Shaping a helical minibinder to a RES family NAD+ phosphorylase

A protein surface that mixes exposed hydrocarbon with charged side chains and open backbone groups poses a problem of compensation. Covering the nonpolar parts is favorable, but each polar group that loses its water needs a new partner. The site studied here, on a RES family NAD+ phosphorylase from Trueperaceae, posed this problem to a minibinder of 67 residues.

The target sequence, possibly one domain of the protein, was: MIRSYRLAITDSLLAAFRPRGARARWNSEGTILVYTSEHPALAALEILGGWEVYTTLSGYHLYRCAFDEALVRAAPREIDIFDESRTRAYGDAWVRAQQSAVLKVRSVVVPESYNYLLNPHHPDFLSQVELTPLGPFVFDKRVERLIQQAKREP

The starting binder was: GVEELRAEARRRLEAAYEKAPDTLRGNILMAMERLDEGVKTEDEQRYFAEIVARIERNLEERARRAQ

Computed backbone of the complex, before any changes:
């Protein structure tokens, strides 16, 4: 069983895994998938890396996904993960073809670390991907201070 | 028809919810939400019935392993 993690500003499991198709590294606007990380620390760093978009570090809840490795396909290593046109094209095609319930991709935030993308419309997702709420997640106050300081000192 | 297929899928999901361990109840609630919001045509209902069957088979397999 592989585990992955998602942080969301909601105490609702349904809301945490109800994607809106907003554009991201591996999907174009309108392509429906869910981003999770191999470790809660990576999930937190992925959020901090986008802090300019998010105005608060409060209200997060942590969720765990658990699934058999057989549900996972890995994105090809030859894809340049810094080339967003290629990563988006790949993710869009993976979702459209329903190649797997889970896609393993390299993180651009932390080397040697992976994110797990979920296709909630894949026929194996609802039946075989376990979802567990783990409760409130509170960012360390020192991290919050660093973010506030960074906003004042462009 | 479509309404009869939807009613059957809902009934099966409700039964599955009552039997499911906590770790799988969220999945079943998502299935019910999807049934209510996005499964419109007869072809989509037949496809969705297979998803429901997969949920049921997984629950049966888990119950068997717990014995």

All structures and binding effects were computed, and none was observed in an experiment. Each mutant was made from and compared with the reference, meaning the best design up to that point, initially the starting binder. Mutations always refer to the binder.

Y47M, in helix 3, moved predicted binding downward. The tyrosine had hydrogen-bonded to target Q98 and rested against target P123. Methionine has neither the hydroxyl nor the ring, which may explain the loss, although the mutant could not be placed reliably on the target.

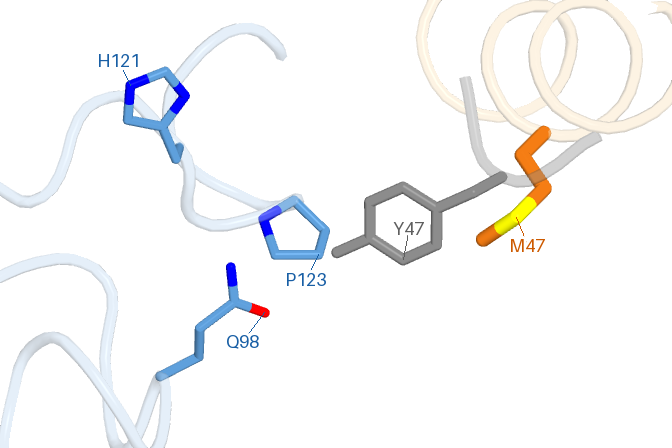
Y47M with target Q98, H121 and P123, showing the old side chain in gray, the new one in orange and target residues in blue. The close-ups each come from a single predicted structure, whose polar contacts are dashed; the discussion ignores those that don't recur across predictions.

With T23R and G26V introduced together, the reference remained the better predicted binder. Binder T23, in the loop before helix 2, had only grazed target E130, L131 and T132, while G26, in that helix, lay at the fringe of target L13 and L14. No dependable complex emerged, and this mutant alone could not separate the two effects.

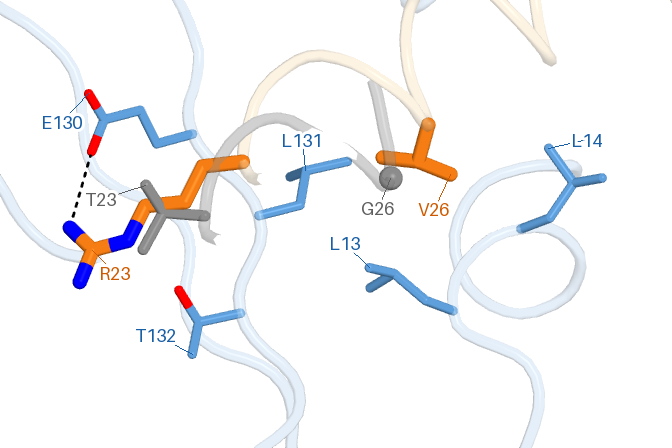
G26V and T23R with target L13, L14, E130, L131 and T132.

When T23D and R34E were present, the modelled hold on the target loosened greatly. Binder R34, in helix 2, had hydrogen-bonded to the backbone of target P120 and lain against target H121. Glutamate cannot donate such a bond, and an aspartate at position 23 might repel target E130, but without a credible bound structure both explanations remained conjecture.

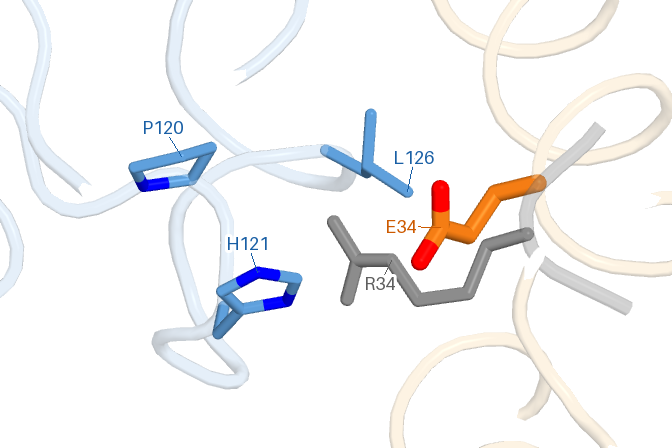
R34E with target P120, H121 and L126.

Computed binding fell sharply after A31W and R34L, both in helix 2. The small binder A31 had just reached target L126, so tryptophan may have crowded that spot, while leucine could not reproduce the arginine's bond to target P120. The binding geometry was uncertain, and neither mutation could be singled out.

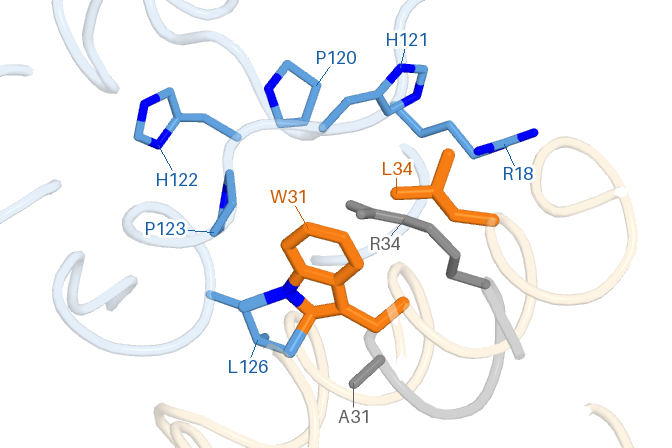
R34L and A31W with target R18, P120, H121, H122, P123 and L126.

With G26V alone, the reference was predicted to be far outperformed. Where glycine had scarcely met target L13 and L14, valine settled against both, plausibly burying their exposed hydrocarbon. The neighboring binder loop also engaged: T23 lay against target E130 and formed a backbone-to-backbone hydrogen bond with target L131, and L24 reached target S127. In exchange, binder N27 lost its hydrogen bond to target L126, M30 its contact with that leucine, and L29 its contact with target L14. This mutant became the reference. Since it differed from the earlier double mutant only at position 23, the arginine there was implicated in that loss.

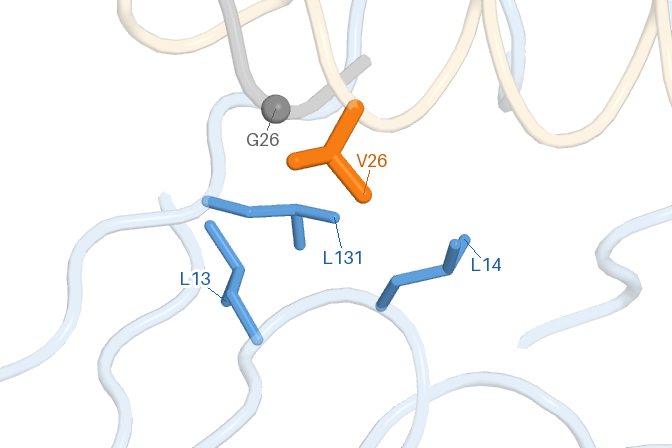
G26V with target L13, L14 and L131.

Once I28E was added in helix 2, the predicted hold weakened markedly. The isoleucine had made only marginal contact with target L126, and the mutant had no well-defined placement, so the contacts did not explain the result. A charge here may have disturbed the binder's own hydrophobic packing.

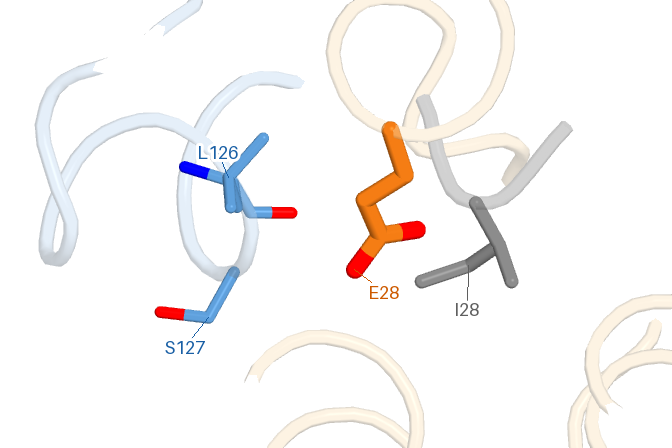
I28E with target L126 and S127.

Modelled binding dropped steeply after N27A and R62L. Binder N27, in helix 2, had hydrogen-bonded to the backbone of target F125 and V129 while nestling against target L126 and L131. Binder R62, in helix 3, had formed a salt bridge with target E130. No trustworthy complex was obtained, but neither new side chain could supply these polar interactions. An amide suits backbone groups sheltered among nonpolar residues, though its share of the loss was not isolated.

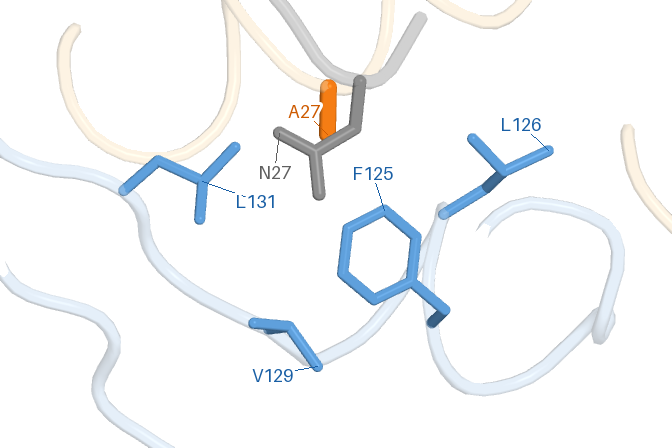
N27A with target F125, L126, V129 and L131.

R54L, in helix 3, left the reference the better predicted binder. Leucine preserved the arginine's contact with target P123 but gave up its salt bridge to target D124, suggesting that the charge pair had been useful in this design.

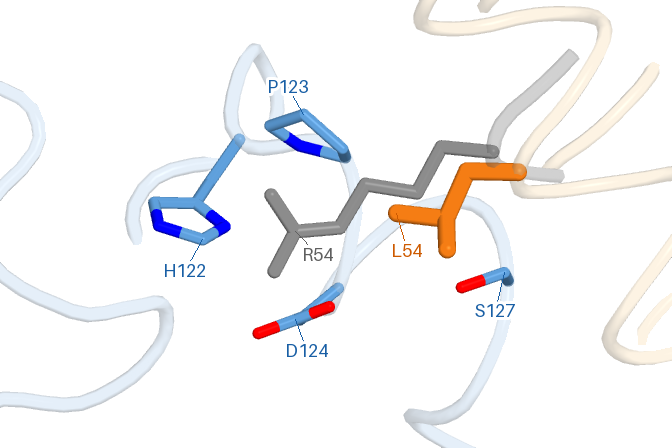
R54L with target H122, P123, D124 and S127.

With I28F and Y47F in place, the computed hold slackened considerably. Binder F47, lacking the hydroxyl, lost the hydrogen bond to target Q98, while F28 stayed as peripheral to target L126 as isoleucine had been. Binder V26 gained contact with target L131, and N27 lost its own contact there while regaining a bond to the backbone of target L126. The missing hydroxyl echoed Y47M, but strain from the larger residue at position 28 was also possible.

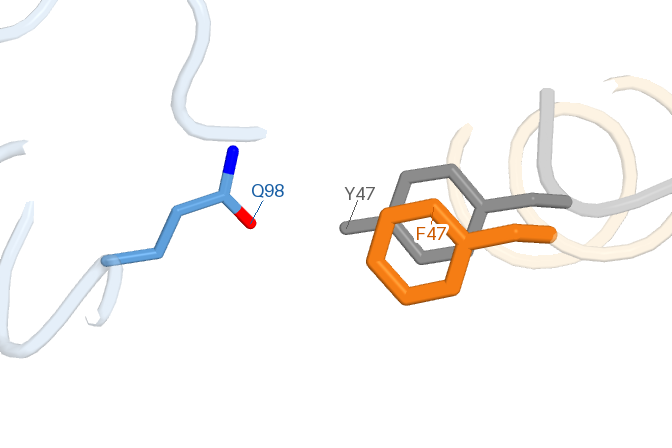
Y47F with target Q98.

Predicted binding moved far downward after M30I and E33T in helix 2. Binder M30 had lain against target L14, F17 and F125, whereas isoleucine met F17 and L126. Binder E33 had touched target L14 and formed a salt bridge with target R18; threonine merely leaned on that arginine, and binder E37 took over the charge pair. Both new residues are shorter and β-branched, so they may have reached less well or destabilized the helix.

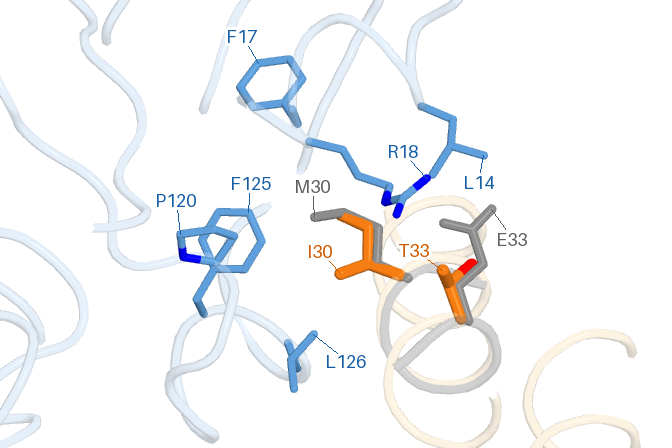
M30I and E33T with target L14, F17, R18, P120, F125 and L126.

Against L24G and N27H, the reference was by far the better predicted binder. The loop residue L24 had covered target S127, Q128 and E130, which glycine has no side chain to do. Histidine may also have been too bulky to copy the asparagine's bonds to the backbone of target F125 and V129. The mutant's position was too uncertain to check either idea.

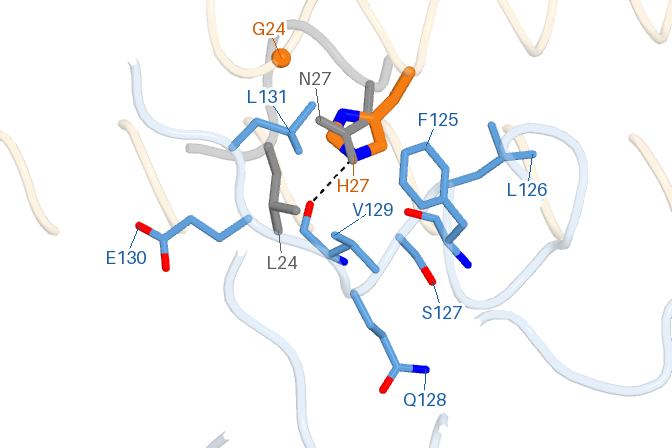
N27H and L24G with the target segment from F125 to L131.

When I28P and R34F were combined, the modelled hold loosened severely. In the reference, binder R34 had lain against target H121 and hydrogen-bonded to its backbone, a bond that phenylalanine cannot make. Binder I28 had hardly engaged the target, but proline there could have distorted helix 2. With no reliable complex, the aromatic residue could not be judged separately.

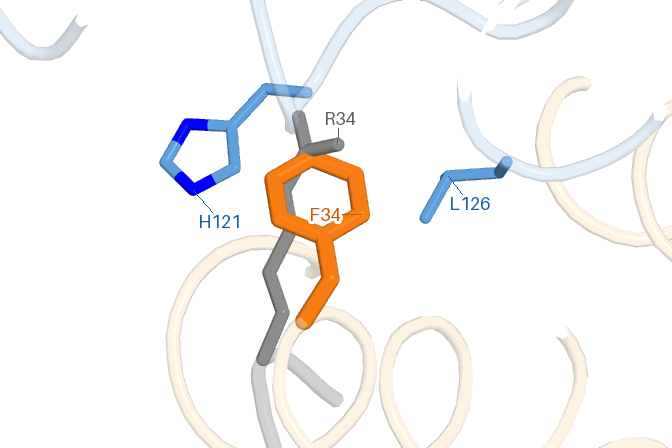
R34F with target H121 and L126.

Computed binding declined greatly after A31R alone. In the reference, the alanine sat directly against target L126. The mutant found no convincing bound arrangement, and together with the earlier mutant containing A31W, it suggested that this position had little room for a large side chain.

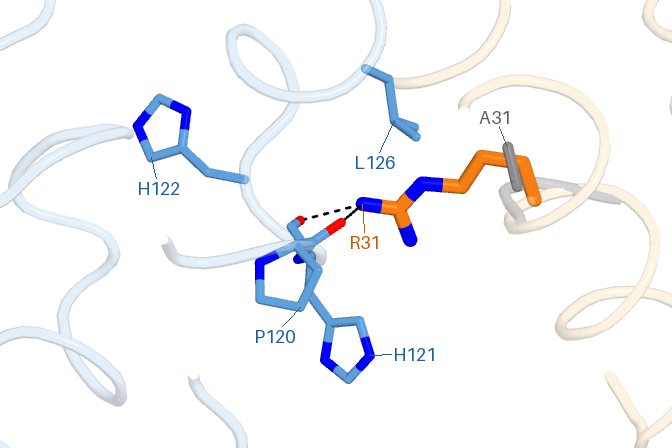
A31R with target P120, H121, H122 and L126.

T23N with M30L left the reference far ahead in predicted binding. Binder N23 kept the backbone bond to target L131 and added a hydrogen bond to target E130, while L30 retained target L14 and F17 but lost F125. Binder L24 withdrew from target S127 and Q128, and A31 from target L126. New bonds from binder N27 and N58 to the target backbone, and contact between binder V26 and target L131, evidently did not compensate. Both mutants that replaced M30 had lost its contact with target F125, hinting that the flexible, unbranched methionine fitted best, although each carried a second mutation.

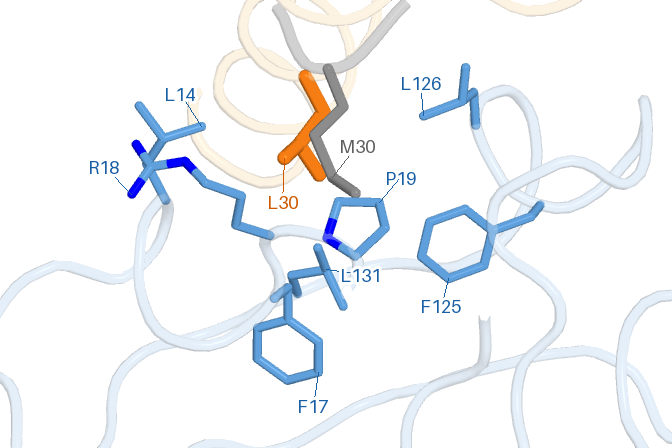
M30L with target L14, F17, R18, P19, F125, L126 and L131.

With T23S and I55V present, the predicted hold tightened. Serine preserved the contact with target E130 and the backbone bond to target L131. In helix 3, valine kept target S127 but released L126, which binder I51 now touched. Binder Y47 gained contact with target P123 and a bond to the backbone of target H121, while binder R34 lost its bond to that backbone. Binder L24 also lost target S127, and binder M30 lost target F17. The smaller side chains may have let the binder settle differently, but neither could be credited alone. Both joined G26V in the new reference.

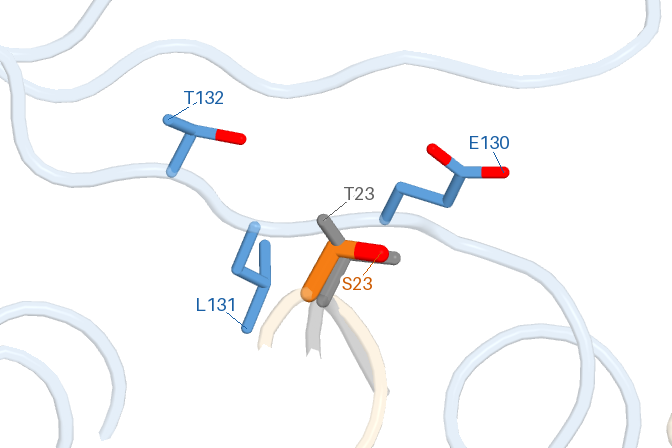
T23S with target E130, L131 and T132.

Modelled binding moved upward after R34W and A53D, and both were kept. Tryptophan lay against target H121, as arginine had, while position 53 in helix 3 made no persistent target contact before or after. Binder L24, N27 and M30 gained contacts with target S127, F125 and F17, respectively. Binder M30 lost target L14, and Y47 lost its interactions with target H121 and P123. Because the arginine had already given up its backbone bond, a broad indole beside the histidine may have been a good exchange, although an indirect contribution from A53D could not be excluded.

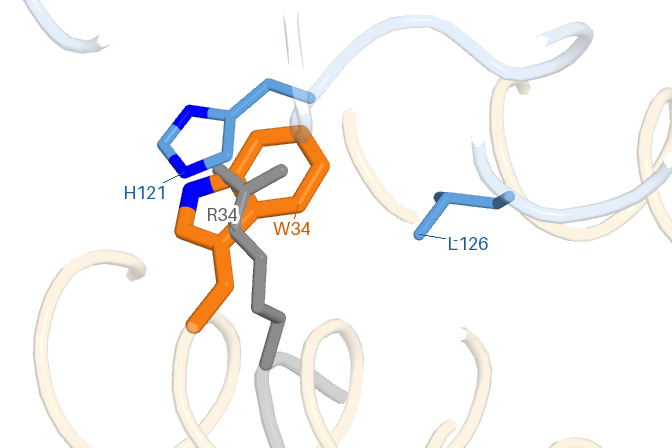
R34W with target H121 and L126.

This mutant was the best design overall, carrying T23S, G26V, R34W, A53D and I55V. It was predicted to bind far better than the starting binder, and its interface was modelled with confidence.

Its sequence was: GVEELRAEARRRLEAAYEKAPDSLRVNILMAMEWLDEGVKTEDEQRYFAEIVDRVERNLEERARRAQ

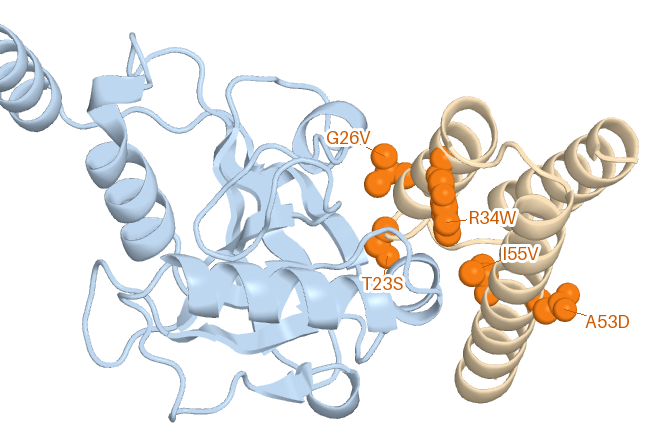
The whole final complex, with the target in pale blue, the binder in pale orange and the side chains that differ from the start as orange spheres.

Taken together, the predictions favored a binder whose helix 2 laid closely fitted nonpolar side chains around a polar anchor. The clearest gain came from valine at binder position 26, against target L13 and L14. Beside it, the preferred design had asparagine at 27 to bond with the backbone of target F125 and V129, methionine at 30 to reach target F17 and F125, and a small alanine at 31 against target L126. Glutamate at 33 paired with target R18, and tryptophan at 34 covered target H121. In the binder loop, serine at 23 accompanied backbone pairing with target L131, and leucine at 24 lay along target S127 to E130. Several of these preferences rested only on paired mutations.

Helix 3 completed the interface, with binder I51, R54 and V55 around target P123, binder N58 and L59 at target S127, and binder R62 paired with target E130. The predictions also favored keeping binder Y47 and R54, although their earlier bonds to target Q98 and D124 were absent from the final model. They argued against arginine at binder position 23, bulk at 31 and replacement of I28, despite its slight contact with the target, and more tentatively against branched residues at 30 or loss of the amide at 27.